Biochemist: Which surface does this nanobody cover? The target is a Knr4/Smi1-like domain-containing protein from Curtobacterium, possibly just one domain of it, and both chains are numbered sequentially.

Target: MTVVLTVGELLAAFRPVAEQMLRPDEFHTARFWIAPIHAWDDDRDEDALAEDQDALVWDLCGEAGSSSTLGVAIYDDERQLLGALASDLQDFIAESTFAWGELRPIPPLGA

Starting nanobody: DVQLQASGGGSVQAGGSLRLSCVASQNIFSFFSSGWYRQVPGSQRERVALISRDKTKYAGSVEGRFTISRDNAKNSIYLQMNNLKPEDSAVYYCRADGYNSYWGQGTQVTVSS

Predicted starting complex, target first:
Amino acid sequence: MTVVLTVGELLAAFRPVAEQMLRPDEFHTARFWIAPIHAWDDDRDEDALAEDQDALVWDLCGEAGSSSTLGVAIYDDERQLLGALASDLQDFIAESTFAWGELRPIPPLGA
Amino acid sequence: DVQLQASGGGSVQAGGSLRLSCVASQNIFSFFSSGWYRQVPGSQRERVALISRDKTKYAGSVEGRFTISRDNAKNSIYLQMNNLKPEDSAVYYCRADGYNSYWGQGTQVTVSS
């Protein structure tokens, strides 16, 4: 089956992953949204389908970043997509001012 | 895709200064955290300096000598490198966090004793 997720479904699936990768004070103020890669402040409606050219965008501790484009058509299942997003978040955290050099482990992902 | 071009490297004697520039093809530095990295042949790239919207951070080995800055009107970030030491010799790369993490070509800095 092809991965088909709404924006809301993707965000709800990723939020528990992010919570495990961030400290409580970091997660409390964290914002995550889905937007087109070149219009990152143009958040998509939760009911819209996530599209290949979208990215997961975040604002963590006053520092903005994003995933690579979602590329939803290339993933076999939701777990693969979440793993790719978690890997991008892990890299961002390690490069951030608030967690410089910390490699936060990616939690077990549901299937 | 966004392209990043680092420039401003060169050869300098120890104690000297250089200013590196990184220009983006799109206006990404006003939103995304970004920074400078360096690599000596045979080693992993190391983080040198980061800039977010309102904070900067430096590797301990360059703190007090290097300054990162941003000019949003020019889609650019900069690295001012003062009191250069031979151990600062490396290829320097710029990057915008999380956005098409292409390293591009770097700019060589060579510091002679």
């Amino acid at each position: 089956m092809t991965v088909v997720l709404t924006v809301g479904e993707l965000l709800a699936a990723f939020r528990p992953v992010a919570e495990q990768m961030l400290r409580p004070d970091e997660f409390h103020t964290a914002r995550f949204w889905i937007a087109p890669i070149h219009a990152w402040d143009d958040d998509r409606d939760e009911d819209a389908l996530a599209e290949d050219q979208d990215a997961l965008v975040w604002d963590l501790c006053g520092e903005a970043g994003s995933s690579s484009t979602l590329g939803v058509a290339i993933y076999d299942d939701e777990r693969q997509l979440l793993g790719a997003l978690a890997s991008d978040l892990q890299d961002f955290i390690a490069e951030s001012t608030f967690a410089w050099g910390e490699l936060r482990p990616i939690p077990p992902l549901g299937a | 895709d966004v392209q990043l071009q680092a420039s401003g490297g060169g050869s300098v004697q120890a104690g000297g200064s250089l200013r590196l520039s990184c220009v983006a093809s799109q206006n990404i530095f006003s939103f995304f955290s970004s920074g400078w990295y360096r690599q000596v042949p045979g080693s992993q790239r190391e983080r040198v300096a980061l800039i977010s919207r309102d904070k900067t951070k430096y590797a301990g080995s360059v703190e007090g000598r290097f300054t990162i800055s941003r000019d949003n009107a020019k889609n650019s970030i900069y690295l001012q490198m003062n009191n250069l030491k031979p151990e600062d010799s490396a290829v320097y790369y710029c990057r915008a966090d999380g956005y098409n993490s292409y390293w591009g070509q770097g700019t060589q800095v060579t510091v002679s004793s």

Structural biologist: It covers a strand running from E63 to S66, an aromatic patch around W33 and W40, and a region including F92, E95 and W100. The binder's F31 and F32 rest on W40 and A64, and its S33 pairs backbone to backbone with A64. Binder R53 and R95 form salt bridges with target D59 and E95, respectively. None of these binders has been made or assayed, so every structure and binding effect is a prediction.

Biochemist: Each variant is compared with the parent, the best design so far. Going by the predictions, would I regret ordering N100->H?

Structural biologist: Probably; predicted binding gets much worse. The binder's N100, in CDR3, has no stable contact with the target, and with histidine the complex cannot be placed reliably. The contacts don't explain the loss.

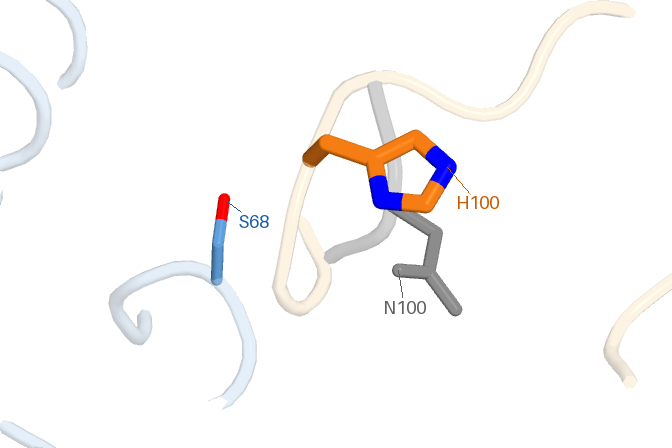
N100->H beside target S68, with the old side chain gray, the new one orange and the target's residues blue. Only one of the repeated predictions is pictured each time, with dashes for its possible hydrogen bonds; the description keeps to bonds found in a majority of the models.

Biochemist: True or false: S33->I + R53->K would cost the binder some predicted binding.

Structural biologist: True, a great deal, and no dependable pose remains. In the parent, S33 of CDR1 pairs with the target strand, while R53 of CDR2 reaches target D59 and the backbone of G62. Isoleucine might crowd the pairing, and lysine has fewer hydrogen-bond donors than arginine. Either could be responsible.

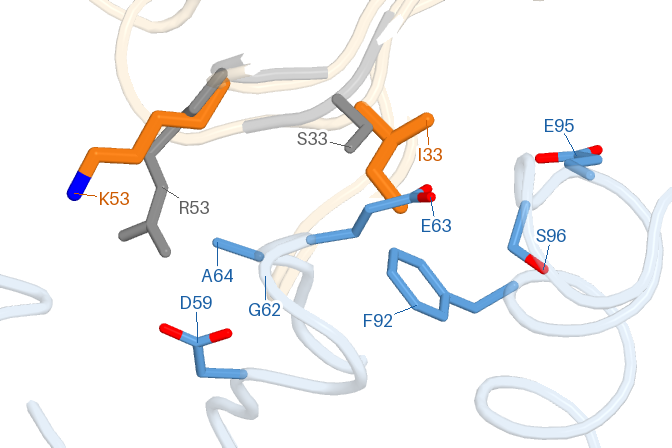
S33->I + R53->K laid onto the parent's pose, with target residues including D59, G62, E63 and A64.

Biochemist: Tell me whether L50->N + N100->H affects binding in the model.

Structural biologist: It seems to: predicted binding weakens, and the pose is uncertain. L50, in CDR2, lies against target S96 and W100, and asparagine offers less hydrophobic surface. But the histidine fares badly by itself, so I can't blame the asparagine.

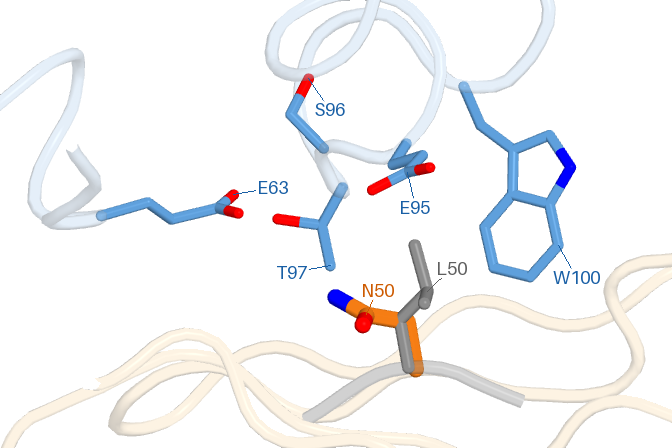
L50->N among target E63, E95, S96, T97 and W100.

Biochemist: Does Y99->F favour or disfavour predicted binding?

Structural biologist: It strongly disfavours it. The binder's Y99, in CDR3, rests against target I37 and W40. Phenylalanine keeps the ring, yet the model finds no convincing arrangement. That suggests the hydroxyl matters, though the starting contacts don't show how.

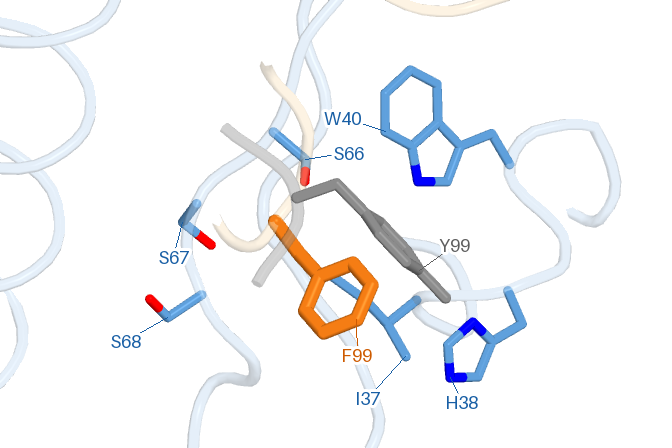
Y99->F with target I37, H38, W40 and S66 to S68.

Biochemist: Is the N27->Y variant expected to weaken or strengthen the association?

Structural biologist: To weaken it, greatly. N27, in CDR1, only grazes target W40, and with tyrosine the docking becomes unreliable. So faint a contact explains little; perhaps the loop's shape depends on the asparagine.

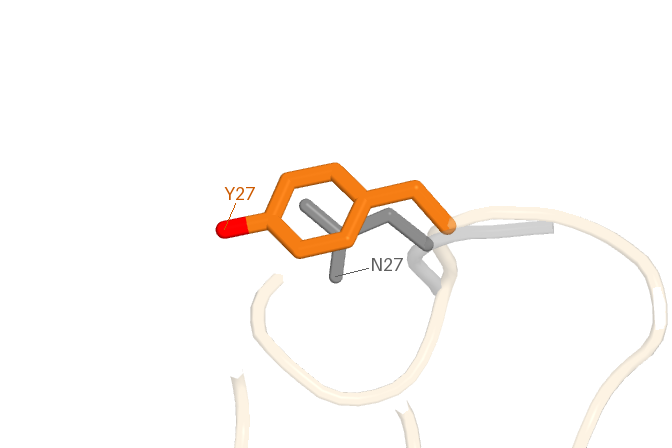
N27->Y laid onto the parent's pose, with no target residue close enough to draw.

Biochemist: Is A59->Y an order I'd regret?

Structural biologist: Probably; computed binding drops sharply. The binder's A59, in CDR2, just brushes target W100. A large ring may not fit there, but without a trustworthy pose that is a guess.

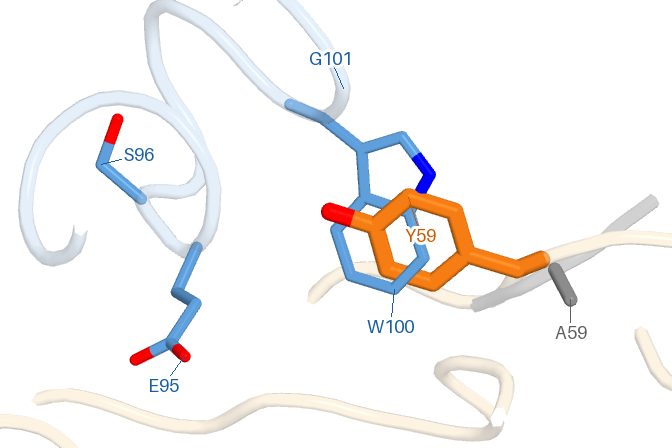
A59->Y laid onto the parent's pose, near target E95, S96, W100 and G101.

Biochemist: True or false: T56->Q + Y99->F is predicted to lose binding.

Structural biologist: True, and heavily, with no settled pose. T56, in CDR2, makes no lasting contact with the target. Removing the Y99 hydroxyl does similar damage alone, so this tells us little about glutamine, except that it offers no rescue.

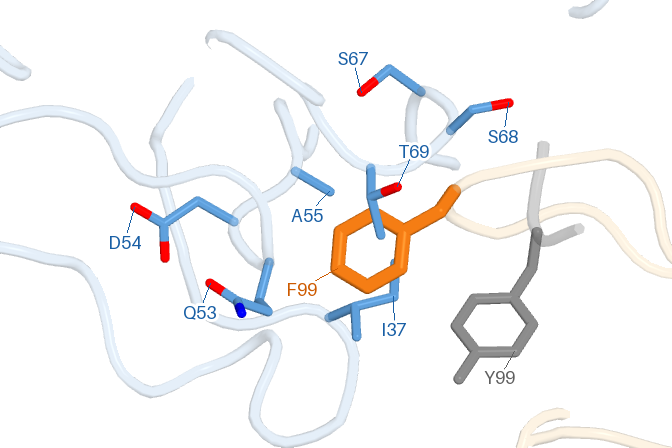
Y99->F laid onto the parent's pose, with target residues including I37, S67, S68 and T69.

Biochemist: Does T56->Q + D97->L affect how the binder is modelled to bind?

Structural biologist: It seems to: predicted binding improves. The binder's D97, in CDR3, sits against target F92 with its negative charge close to E95. Leucine packs against both, and binder R53 also settles against target G62. Q56 stays clear of the target, as threonine does. Relieving the repulsion while adding hydrophobic surface is the likeliest reason, although neither swap is isolated. Both go into the new parent.

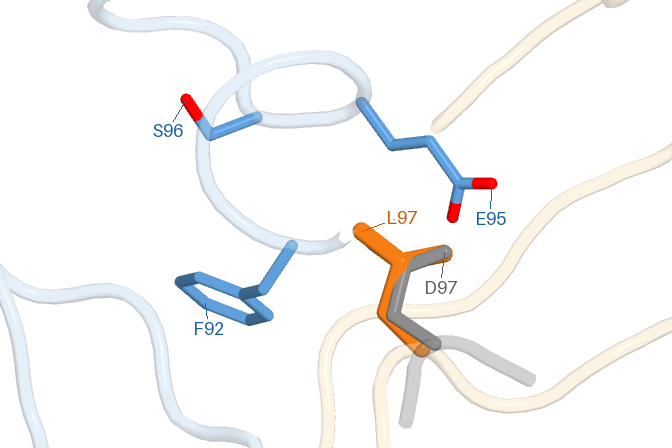
D97->L against target F92, E95 and S96.

Biochemist: Comment on whether R95->L favours or disfavours binding in the predictions.

Structural biologist: It disfavours it severely. The binder's R95, in CDR3, forms a salt bridge with the target's E95. Leucine cannot, and the pose is no longer credible. I infer that this parent relies on a polar partner for that carboxylate.

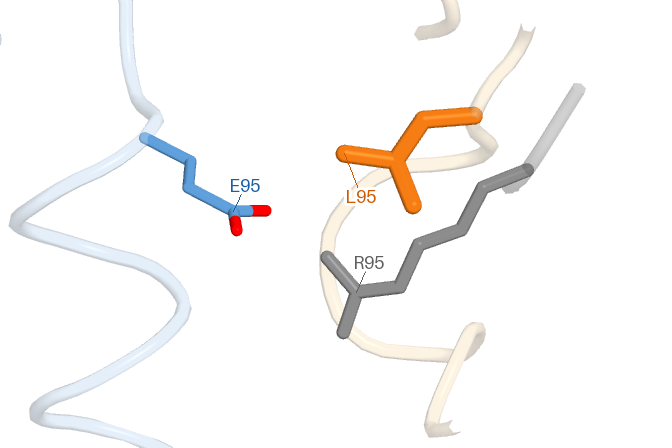
R95->L beside target E95.

Biochemist: Does the S52->P variant weaken or strengthen the modelled association?

Structural biologist: Weakens it. S52, in CDR2, packs against target E63, whereas proline only skims G62 and E63. Binder R47 and Y99 also lose hydrogen bonds to the backbones of target A94 and I37, and binder L50 leaves S96. Proline's rigid ring may distort CDR2 and shift the whole binder.

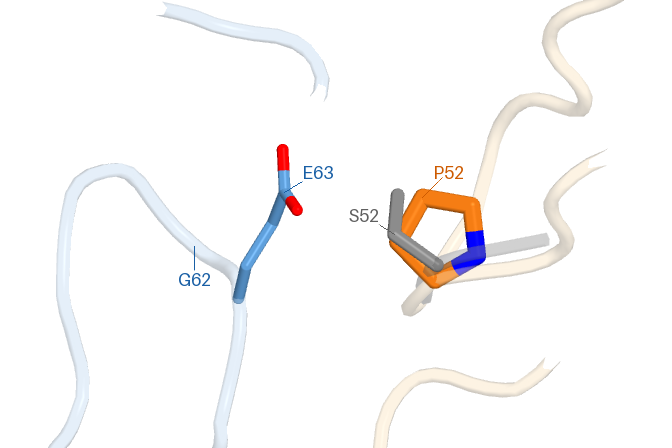
S52->P next to target G62 and E63.

Biochemist: Would the predictions make me regret K57->F?

Structural biologist: Probably; predicted binding gets worse. The binder's K57, in CDR2, lies along target T97 and W100, and phenylalanine keeps only T97. Binder F31 gains contact with target D41, but L50 loses T97 and Y99 loses its hold on I37. A flexible chain with a charged tip apparently suits the tryptophan better than a stiff ring.

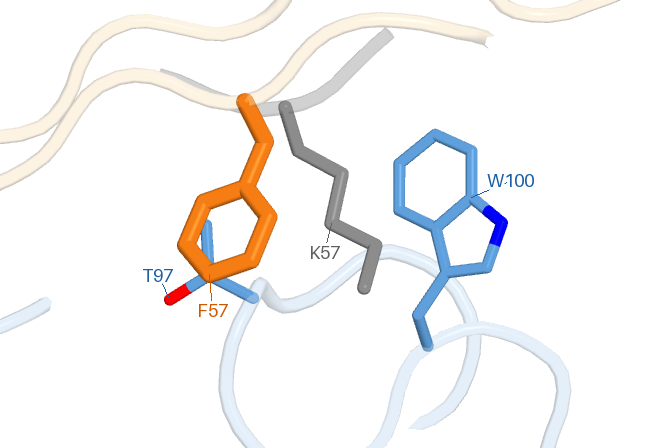
K57->F with target T97 and W100.

Biochemist: True or false: F31->V + Y99->N would cost computed binding.

Structural biologist: True, it costs a lot, and the placement becomes doubtful. The binder's F31 nestles among target W33, W40, V57 and A64. In this parent, Y99 packs against target I37 and W40 and hydrogen-bonds to H38 and the I37 backbone. Smaller side chains probably leave both patches underfilled, but I can't divide the blame.

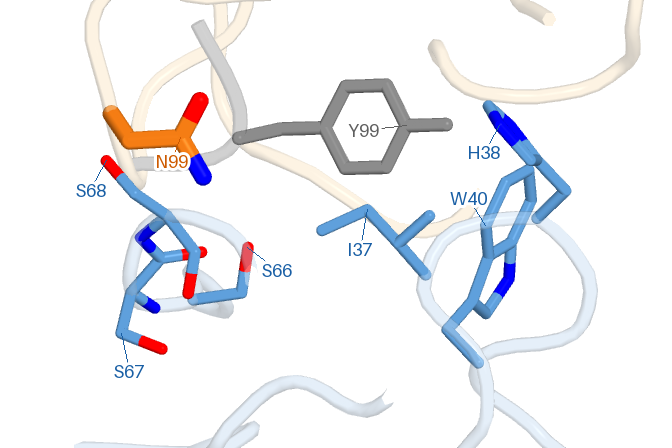
Y99->N laid onto the parent's pose, with target I37, H38, W40 and S66 to S68.

Biochemist: Tell me whether L97->I makes a difference.

Structural biologist: It seems to: predicted binding weakens drastically, leaving no reliable pose. Isoleucine is about as hydrophobic as leucine, but branches right beside the backbone. So the binder's fit against target F92 and E95 probably depends on shape as well.

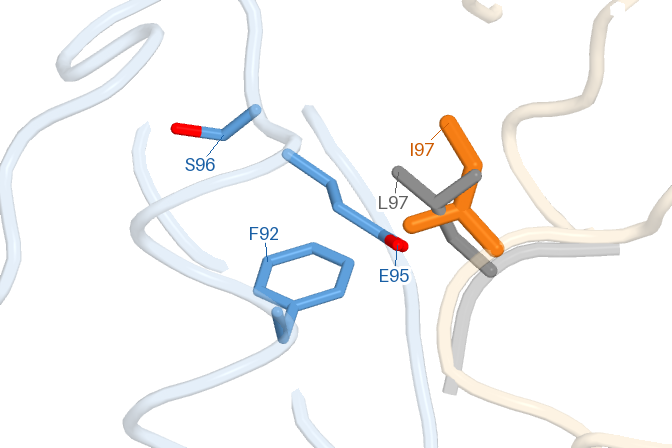
L97->I with target F92, E95 and S96.

Biochemist: Is N27->I expected to favour or disfavour binding?

Structural biologist: To disfavour it, strongly; again the model cannot settle on a complex. Both bulky, more hydrophobic replacements at this binder position now fare badly. That fits a role in shaping CDR1, since the light touch on target W40 hardly accounts for it.

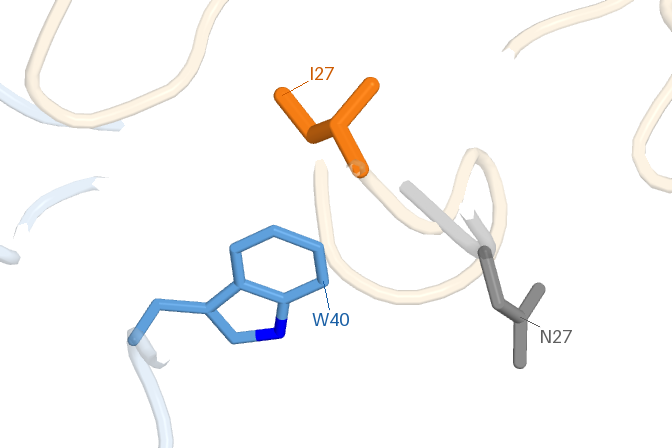
N27->I laid onto the parent's pose, near target W40.

Biochemist: Does the L50->N + S52->G variant weaken or strengthen the predicted association?

Structural biologist: Strengthens it. The binder's L50 touches target S96, T97 and W100, while asparagine keeps only W100. Glycine trades the serine's packing on target E63 for slight contact with E63 and T97, and binder S33 gains a hydrogen bond to E63. Extra room or flexibility may allow that bond, which would fit proline's poorer showing, but neither swap earns the credit alone. The pair is carried forward.

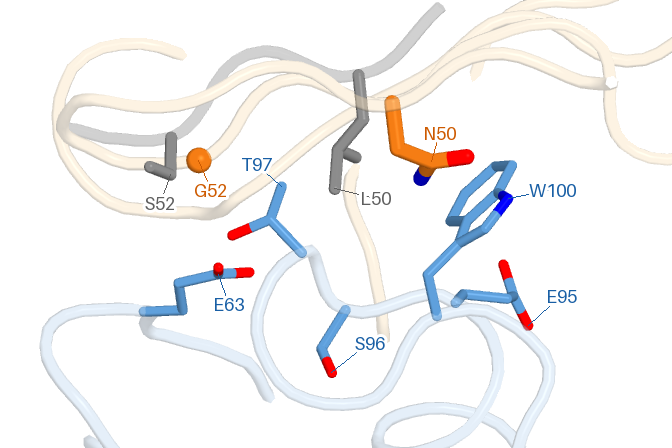
L50->N + S52->G among target E63, E95, S96, T97 and W100.

Biochemist: On this parent, is N100->H something I'd regret ordering?

Structural biologist: No, it improves predicted binding, and it stays. The binder's asparagine has no consistent contact, while histidine lightly touches target S66 and D88. That is too little to explain the gain. The same swap is very harmful in the starting design, so its effect appears to depend on the intervening changes.

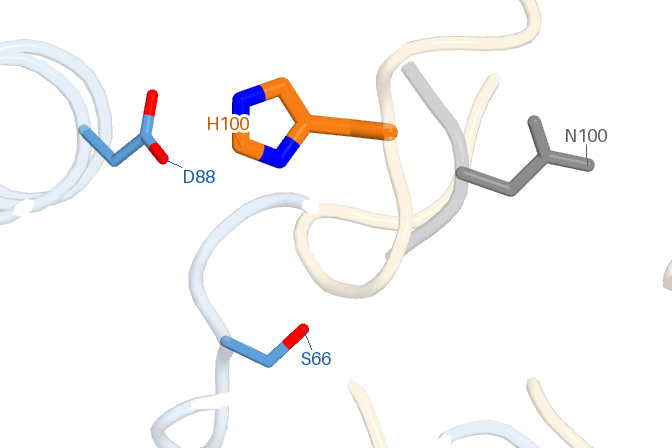
N100->H near target S66 and D88, with the old binder laid onto the new pose.

Biochemist: True or false: G98->Q would cost the binder some modelled binding.

Structural biologist: False; predicted binding rises. In CDR3, glycine brushes target G65 and S66, and glutamine brushes I37, W40 and S66. The larger change is next door: binder Y99 leaves target I37 for W58, and its earlier backbone hydrogen bond to S66 gives way to backbone-to-backbone pairing with S66 and S68. Replacing glycine may steer the loop into a more strand-like shape. This becomes the parent.

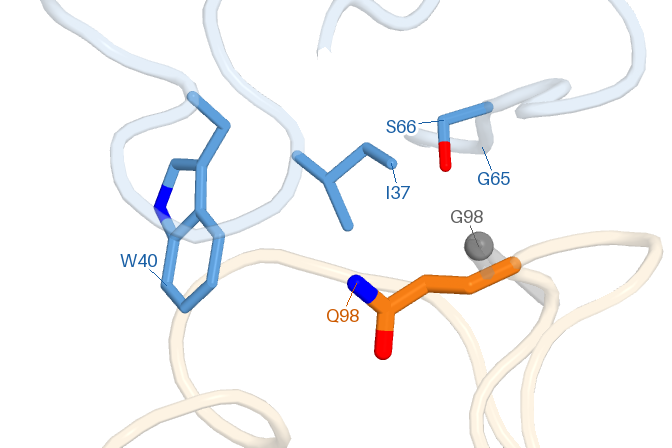
G98->Q with target I37, W40, G65 and S66.

Biochemist: Does F32->D affect the computed binding?

Structural biologist: It seems to: predicted binding falls steeply, and no pose is convincing. The binder's F32, in CDR1, covers target W40, A64, G65 and S66. Aspartate removes that ring and would probably put a charge where it is poorly hydrated.

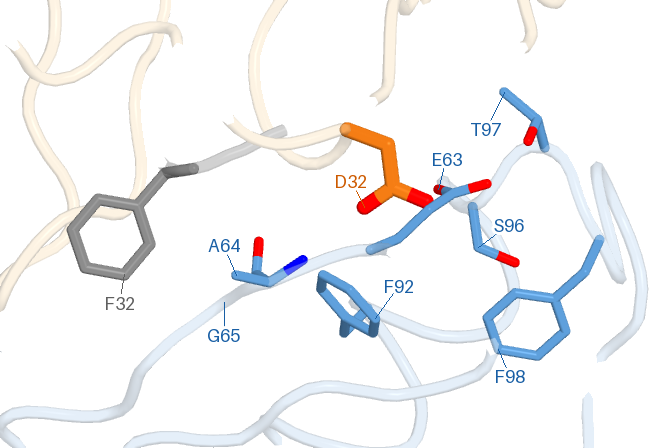
F32->D laid onto the parent's pose, with target residues including E63, A64, G65 and F92.

Biochemist: Which design comes out best overall?

Structural biologist: The one carrying L50->N + S52->G + T56->Q + D97->L + G98->Q + N100->H. Its predicted binding is far better than the starting design's, and its modelled interface is confident.

Final nanobody: DVQLQASGGGSVQAGGSLRLSCVASQNIFSFFSSGWYRQVPGSQRERVANIGRDKQKYAGSVEGRFTISRDNAKNSIYLQMNNLKPEDSAVYYCRALQYHSYWGQGTQVTVSS

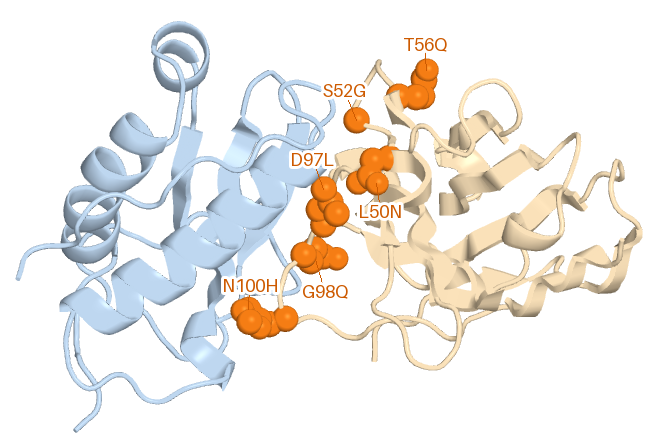
The whole final complex, with the target pale blue, the binder pale orange and side chains that differ from the start as orange spheres.

Biochemist: So what does this target want from a binder?

Structural biologist: The predictions favour backbone pairing along its exposed strand, with well-fitted side chains on either side. In the final model, binder S33 pairs with target A64, L97 with S66, and Y99 with S66 and S68. Binder F31 and F32 supply aromatic rings for the patch around target W40 and A64, and leucine at 97 fits against F92 and E95. Tyrosine at 99 packs against target W58, D88, D91 and F92 and hydrogen-bonds to E95. In this setting, with glutamine at 98, histidine at 100 meets target S68, T69 and V72 and hydrogen-bonds to D88.

They also favour polar partners for the target's acids: binder R53 for D59, S33 for E63, and framework Y37 for E95. Binder R95 is worth keeping, although its salt bridge is absent from the final model. In CDR2, the preference is for asparagine at 50 together with glycine at 52, and a flexible lysine at 57 along target W100.

On the binder, they argue against aspartate at 32, proline at 52, isoleucine at 97 and probably an acid there too, bulky hydrophobic residues at 27, aromatic rings at 57 or 59, and losing the hydroxyl at 99. Each preference comes from a particular parent, and as position 100 shows, it can reverse when the rest of the binder changes.